# Side-chain substitutions in a minibinder against a DUF5615 domain protein

A tyrosine at the very end of the target chain lay at one edge of the binding site, beside a helix bearing both hydrophobic and acidic side chains. The target was a DUF5615 domain-containing protein from Poribacteria bacterium, possibly a single domain of it, and the binder was a 73-residue miniprotein. All structures and changes in binding given here were computed, not measured.

Target sequence: MNKYQIRFLLDENTSHVIRDGLKRRQPEVEVRVIGSEGVPPISTKDEEILKFLEREGYILVSSNRSTMPIHLQAHLKKGRHIPGILLLRPRVSYQQIIDTLELICLASVPEDFRDQITYIPY

Starting binder: QRFRRRAEERFEEFEEFEDFLRMFRLRRRFRVRFRFFEDLVELLGFKTVEELERVSPEELERRFRRAKRRLRQ

Here is the predicted structure of the unmutated complex.
Amino acid sequence: MNKYQIRFLLDENTSHVIRDGLKRRQPEVEVRVIGSEGVPPISTKDEEILKFLEREGYILVSSNRSTMPIHLQAHLKKGRHIPGILLLRPRVSYQQIIDTLELICLASVPEDFRDQITYIPY
Amino acid sequence: QRFRRRAEERFEEFEEFEDFLRMFRLRRRFRVRFRFFEDLVELLGFKTVEELERVSPEELERRFRRAKRRLRQ
């Protein structure tokens, strides 16, 4: 369990630079990438990704701004929940994203993001 | 009550001032207000959020150590 109770799942389109940068700053944070062992494989449908987030307690980091909001609404309408989704704003540096994720690890609790989409960086 | 207990638990997880200061500096850069940050006003003994936002690192360290002593029961 990471020190700050936050666990991230990054989609496969999120650069390894972000994962590596965050782990260098916060070695104890759990960061997984879609397609690696024990997490959904690449090509997993958004609906199934949301069920995984709910079951395993991950906050998703994704650039899928177009369809993920619709799928989240459908998920919530079924009475389901998620720990949270962080959507990457366009045209932001990797450094700003890494800084934001580190701030979230240090300054937040999972309940801050429950059942909602948060656009980052702030 | 539930949110207050969580804030104290989160604060206690900062074992070293350097980690706390790093969090504080990151928060100033983005100007975001998490609930934890609002709870720090009371936890560190400030009167207003503005006082907390303007605090020097040296005064922040004194408040951090004082709060750690108070919560170490």
């Amino acid at each position: 369990m990471n020190k700050y109770q936050i666990r991230f799942l990054l989609d496969e389109n999120t650069s390894h630079v972000i994962r590596d940068g965050l782990k260098r700053r916060q070695p104890e944070v759990e960061v997984r990438v879609i397609g690696s062992e024990g997490v959904p494989p690449i090509s997993t449908k958004d609906e199934e990704i949301l069920k995984f987030l709910e079951r395993e307690g991950y906050i998703l980091v994704s650039s899928n701004r177009s369809t993920m909001p619709i799928h989240l609404q459908a998920h919530l309408k079924k009475g389901r929940h998620i720990p949270g989704i962080l959507l990457l704003r366009p045209r932001v540096s990797y450094q700003q994203i890494i800084d934001t994720l580190e701030l979230i690890c240090l300054a937040s609790v999972p309940e801050d993001f429950r059942d909602q989409i948060t656009y980052i960086p702030y | 009550q539930r949110f207050r207990r969580r804030a104290e638990e989160r604060f206690e997880e900062f074992e070293e001032f350097e980690d706390f200061l790093r969090m504080f500096r990151l928060r100033r850069r983005f100007r975001v207000r998490f609930r934890f940050f609002e709870d720090l006003v009371e936890l560190l003994g400030f009167k207003t959020v503005e006082e907390l936002e303007r605090v020097s690192p040296e005064e922040l360290e004194r408040r951090f150590r004082r709060a750690k002593r108070r919560l170490r029961q």

In the starting model, binder Met23, Leu26, Phe30, Phe34 and Phe36 covered target Leu103, Leu106 and Ala107, while binder Phe30, Val32 and Phe34 met target Tyr122. Binder Arg6, Arg22 and Arg29 formed salt bridges with target Glu111, Glu102 and Asp99, respectively. Each variant was made from the best design so far and compared with it. All substitutions were in the binder.

1. With R10S, predicted affinity for the target fell sharply. Arg10, in the binder's first helix, had only grazed target Tyr4 and the stretch from Cys105 to Ser108, yet the serine variant had no reliable binding pose. Such light contacts did not explain the size of the loss.

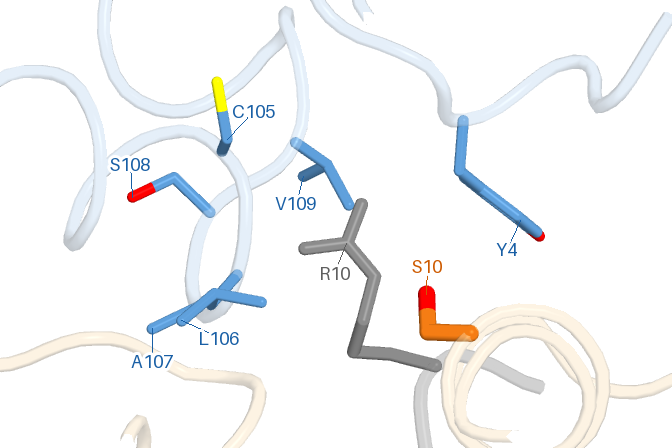
R10S near target Tyr4 and Cys105 to Val109, with the old side chain gray, the new one orange and target residues blue. Here and below, any dashes link polar atoms that lie close in one sampled model; the text counts only contacts that most of the models share.

2. The E13Q, E16D and V32A form of the binder was predicted to grip about as tightly as the starting design. Neither position 13 nor 16 held a steady contact afterward, and Ala32, in a loop, still lay against target Tyr122. Binder Phe30 gained target Pro121, while the binder's Arg6 lost its salt bridge.

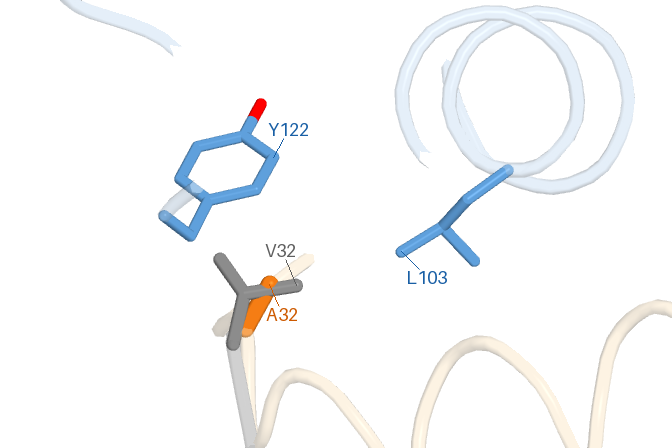
V32A beside target Leu103 and Tyr122.

3. R10D, R22I and F36N together gave a probable large impairment, with no dependable pose. They reversed the charge at position 10, removed the salt bridge to target Glu102 and put a polar amide where Phe36 had covered target Ala107. Any of these could have been responsible.

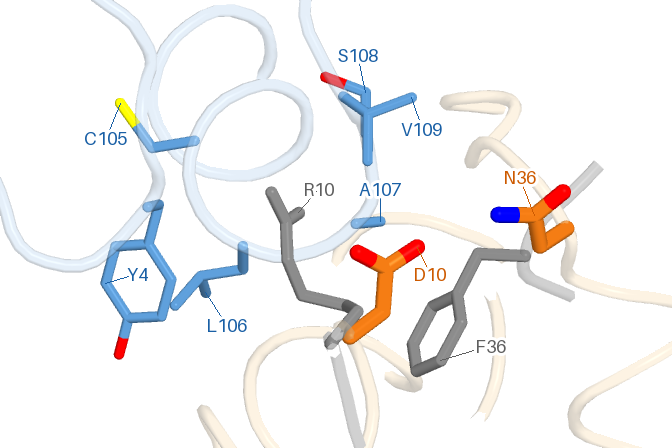
R10D and F36N laid onto the earlier pose, with target Tyr4 and Cys105 to Val109.

4. Grafting R2Q onto the starting design left its predicted grip essentially unchanged. Neither arginine nor glutamine at this end of the first helix made steady contact with the target.

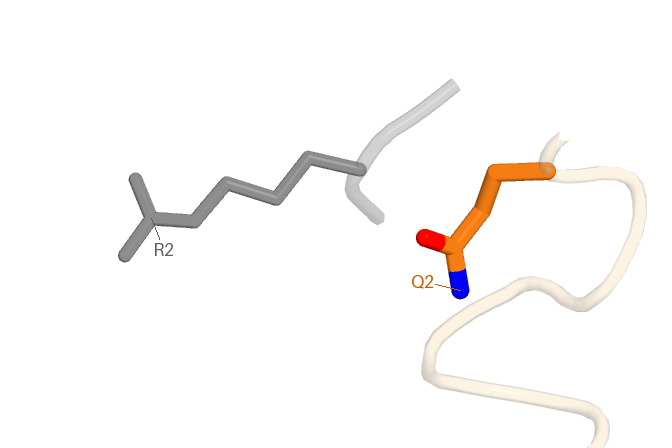
R2Q, with the old binder laid onto the new pose and no target residue close enough to draw.

5. When R22H was applied, modelled binding strengthened, and this variant became the best design so far. Arg22, in the second helix, had paired with target Glu102 but also sat close to the positive target Arg25. Histidine kept the packing on Glu102 and hydrogen-bonded to it, so its shorter, mostly neutral side chain probably preserved a polar contact while relieving repulsion. Binder Arg35 also gained packing on target Glu111 and a backbone hydrogen bond to target Asp112.

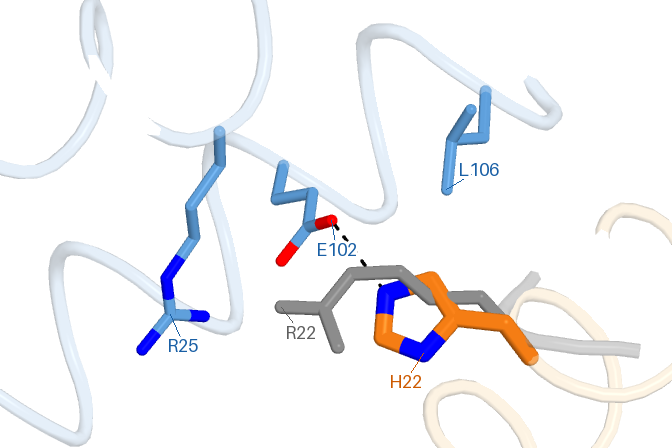
R22H among target Arg25, Glu102 and Leu106.

6. With R10I and E13R, computed affinity stayed about where it was. In the His22 design, Arg10 had hydrogen-bonded to the backbone of target Cys105 and Ser108 and touched Leu106, whereas Ile10 made no steady contact. Arg13, one helical turn away, packed against target Tyr4 and Leu106 and hydrogen-bonded to the Leu106 backbone. One arginine may therefore have stood in for the other, although the Arg6 salt bridge and some Phe34 packing were lost from the binder.

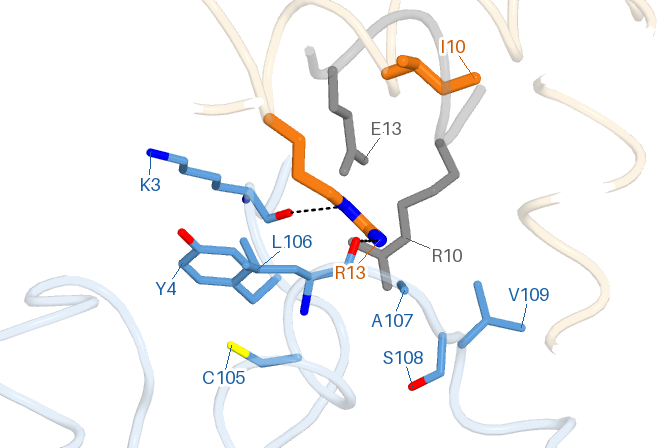
E13R and R10I near target Lys3, Tyr4 and Cys105 to Val109.

7. The E13D and V32F form was predicted to grip less tightly. The shorter Asp13 lost the contact that glutamate had made with target Lys3, while Phe32 remained on target Tyr122. Nearby, binder Phe34 lost target Asp112 and Phe113, and binder Arg35 lost its packing on Glu111. The bulkier residue may have displaced the loop, but neither substitution was tested alone.

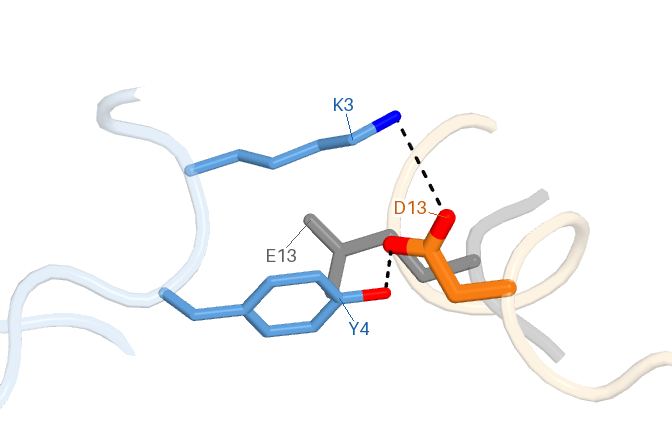
E13D beside target Lys3 and Tyr4.

8. R6Q, L26E and F36L amounted to a severe predicted impairment, and the complex could not be placed reliably. Gln6 lacked the charge that had paired with target Glu111, and Leu36 offered target Ala107 a smaller side chain. Leu26 had rested on target Asp99, Glu102 and Leu103, so a glutamate between those acids was a plausible, though unisolated, cause.

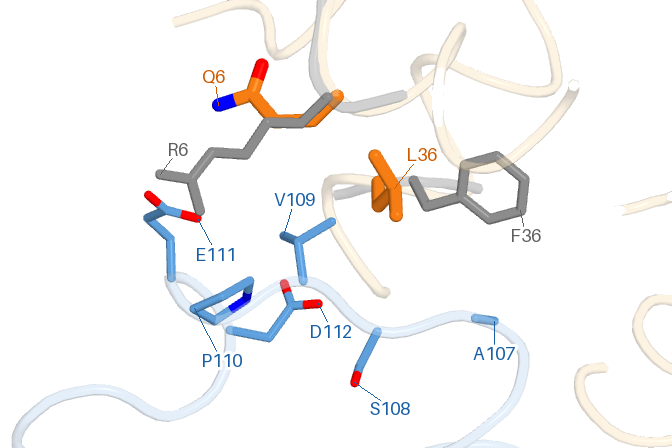
R6Q and F36L laid onto the earlier pose, with target Ala107 to Asp112.

9. Introducing L26W, R29N and F34W greatly loosened the predicted grip and left no credible pose. Phe34, in the loop, had nestled among target Leu103, Ile104, Ala107, Ser108, Asp112, Phe113 and Tyr122. Tryptophan may have been too large there or at position 26, and Asn29 could not retain the salt bridge to target Asp99.

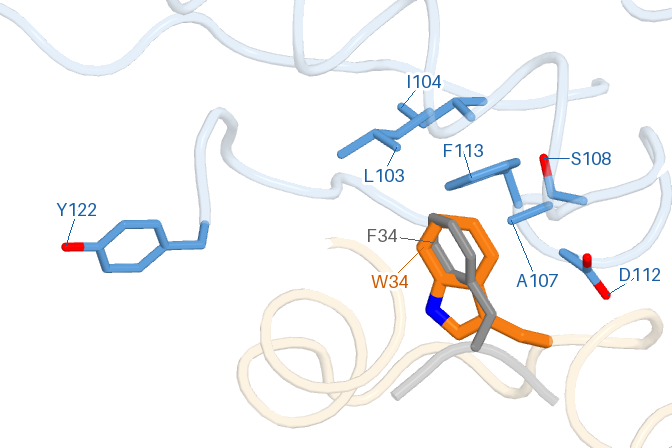
F34W among target Leu103, Ile104, Ala107, Phe113 and Tyr122.

10. When R10W and E15F were applied, modelled binding weakened greatly, and the pose became uncertain. Tryptophan could hardly reproduce the hydrogen bonds from Arg10 to the target backbone, and no replacement arginine was present at position 13. Glu15 had no steady target contact, but an effect of Phe15 on the binder's loop could not be excluded.

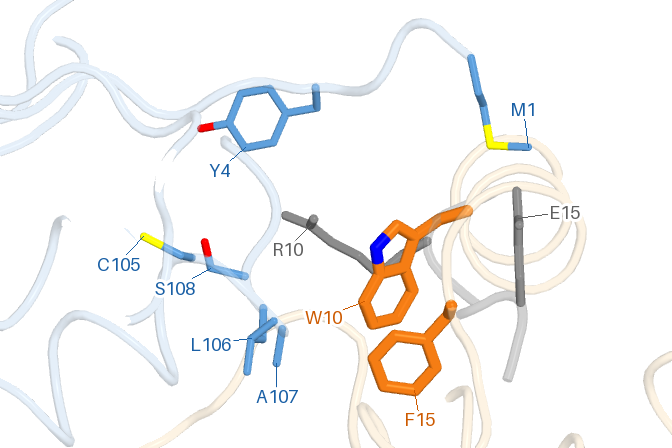
R10W and E15F laid onto the earlier pose, with target Met1, Tyr4 and Cys105 to Ser108.

11. With H22N and L26V, predicted affinity dropped steeply, and no trustworthy pose emerged. Both shortened side chains on the same face of the second helix, where His22 had bonded to target Glu102 and Leu26 had covered target Leu103. Reduced reach and valine's weaker preference for helices were possible causes.

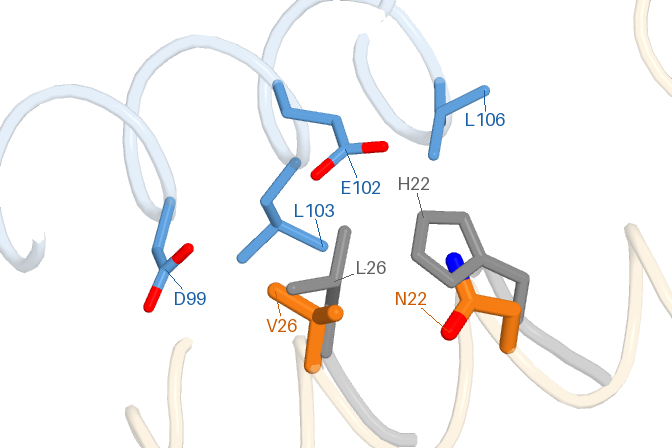
L26V and H22N facing target Asp99, Glu102, Leu103 and Leu106.

12. The R6F form was expected to hold the target less tightly. Phenylalanine kept the packing on target Val109 and added Tyr4, but gave up the salt bridge to Glu111. The added packing apparently did not replace what arginine supplied. Variants 2 and 6 had lost that bridge without a clear penalty, however, so it may not have been the whole explanation.

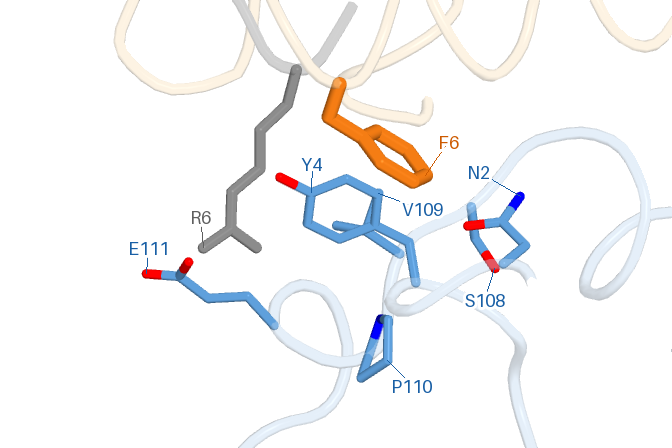
R6F near target Tyr4, Val109 and Glu111.

13. R5E, V32P and R33P gave a probable improvement and were carried forward. Position 5 made no steady contact before or after. Pro32 added target Leu103 to the Tyr122 contact that valine had made, and Pro33 reached Tyr122, which arginine had not steadily touched. Proline rings pack well against aromatic side chains and may also have stiffened the loop leading into Phe34, though no substitution could be credited individually. Binder Phe30 exchanged target Thr100 for Pro121, and binder Arg10 lost its packing on Leu106.

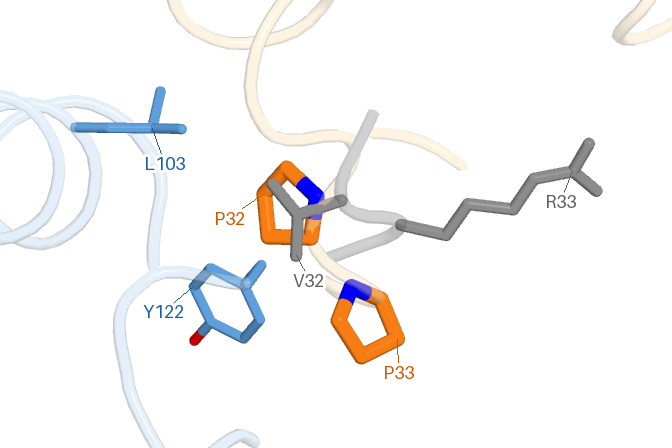
V32P and R33P beside target Leu103 and Tyr122.

14. Adding M23Y, F30K and F36I to the best design so far loosened its computed grip drastically, leaving no well-defined pose. Met23 and Phe36 had both contacted target Ala107, and Phe30 had spanned target Asp99, Leu103, Pro121 and Tyr122. Reshaping the first two side chains and placing a charge on a largely nonpolar patch probably disrupted the central packing.

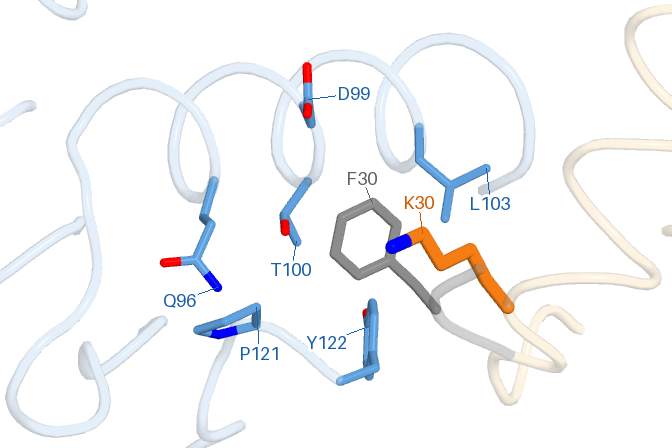
F30K among target Asp99, Leu103, Pro121 and Tyr122.

15. When P33M and F36M were applied, predicted binding weakened sharply, again without a reliable pose. Flexible methionines replaced the rings that had lain on target Tyr122 and Ala107. Both were still nonpolar, which suggested that shape or rigidity mattered at one or both positions.

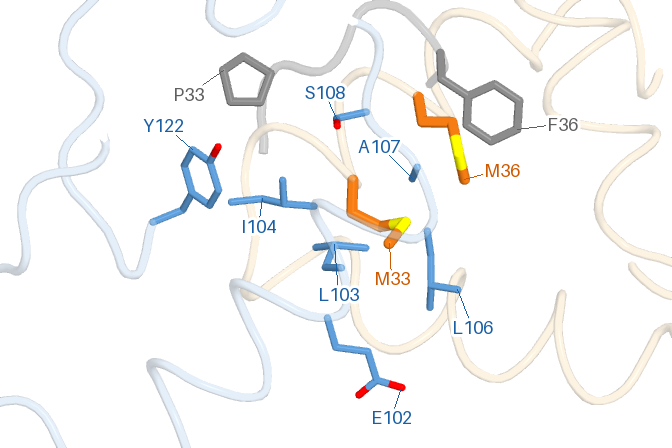
P33M and F36M laid onto the earlier pose, with target Leu103, Ala107 and Tyr122.

16. With E13N and H22T, expected affinity fell far, and the binder could not be positioned with confidence. Glu13 had touched target Lys3, and His22 had hydrogen-bonded to target Glu102. Both replacements were shorter and less suited to helices, so either lost reach or a less stable binder could have contributed.

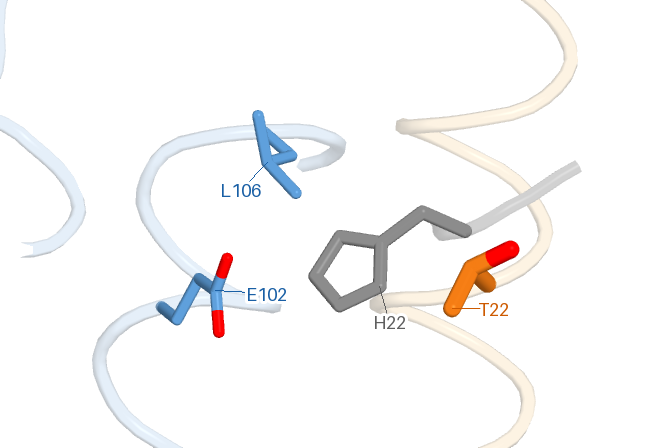
H22T laid onto the earlier pose, with target Glu102 and Leu106.

17. The F3R and R27W form was predicted to grip more tightly and became the best design so far. Position 3 had no steady target contact in either form, and Trp27, in the second helix, only brushed target Leu103, as arginine had. The contacts did not account for the gain.

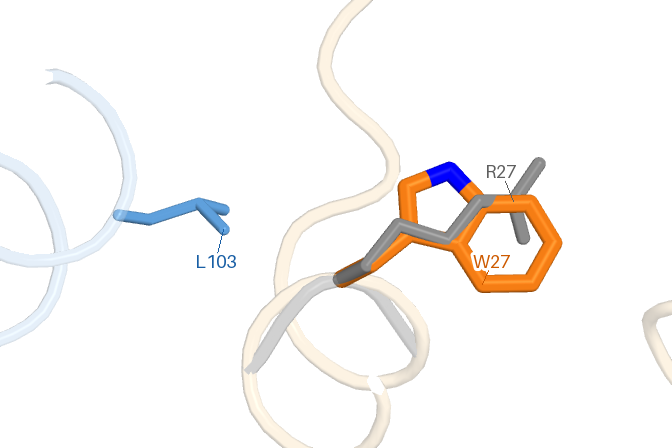
R27W near target Leu103.

18. W27I, F30T and L43I produced a large predicted impairment. Ile27 packed against target Leu103, and position 43 remained without steady contact. Thr30 kept Leu103 but lost target Asp99, Pro121 and Tyr122, while binder Phe34 lost Asp112 and binder Arg35 lost Glu111 and Asp112. Removal of the Phe30 ring was the likeliest cause, although it was not isolated.

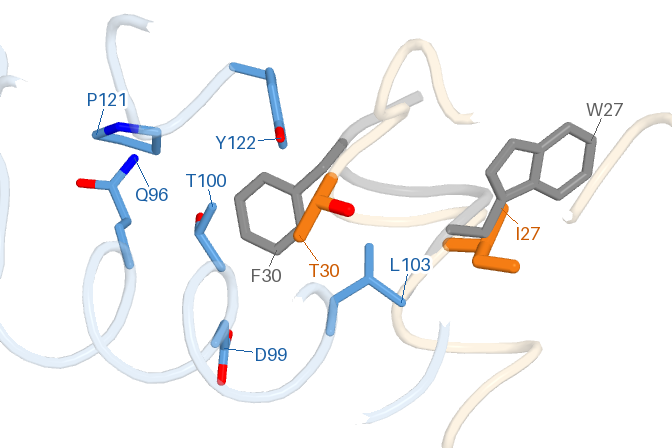
F30T and W27I near target Asp99, Leu103, Pro121 and Tyr122.

Variant 17 was the best design overall. It carried F3R, R5E, R22H, R27W, V32P and R33P, had a confidently modelled interface and was predicted to bind far better than the starting design.

Final binder: QRRRERAEERFEEFEEFEDFLHMFRLWRRFRPPFRFFEDLVELLGFKTVEELERVSPEELERRFRRAKRRLRQ

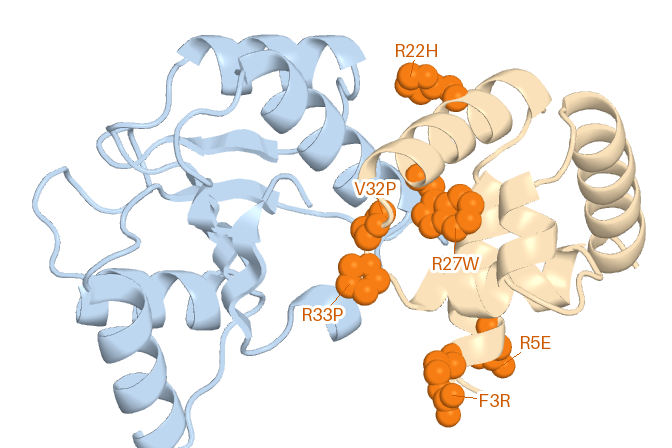
The final complex, with the target pale blue, the binder pale orange and side chains differing from the start as orange spheres.

The predictions favored a nonpolar center over target Leu103, Leu106, Ala107 and Tyr122, supplied by binder Phe14, Met23, Leu26, Phe30, Phe34, Phe36 and Phe37, with prolines at 32 and 33 against the tyrosine. Around it, they favored histidine at binder position 22, where target Glu102 and Arg25 lay close together, and arginines at 6 and 29 facing target Glu111 and Asp99. An arginine at 10, or possibly 13, served the target backbone around Cys105 to Ser108, and binder Arg35 met target Glu111 and Asp112. Arg3, Glu5 and Trp27 accompanied predicted gains for reasons that remained unclear.

The changes to avoid were charged or polar residues in the nonpolar center, resizing of Leu26 or the phenylalanines at 30, 34 and 36, short side chains at 22, and removal of Arg10 without a nearby replacement. Most of these cautions came from combined substitutions and were less certain than the single-substitution results at positions 6, 10 and 22.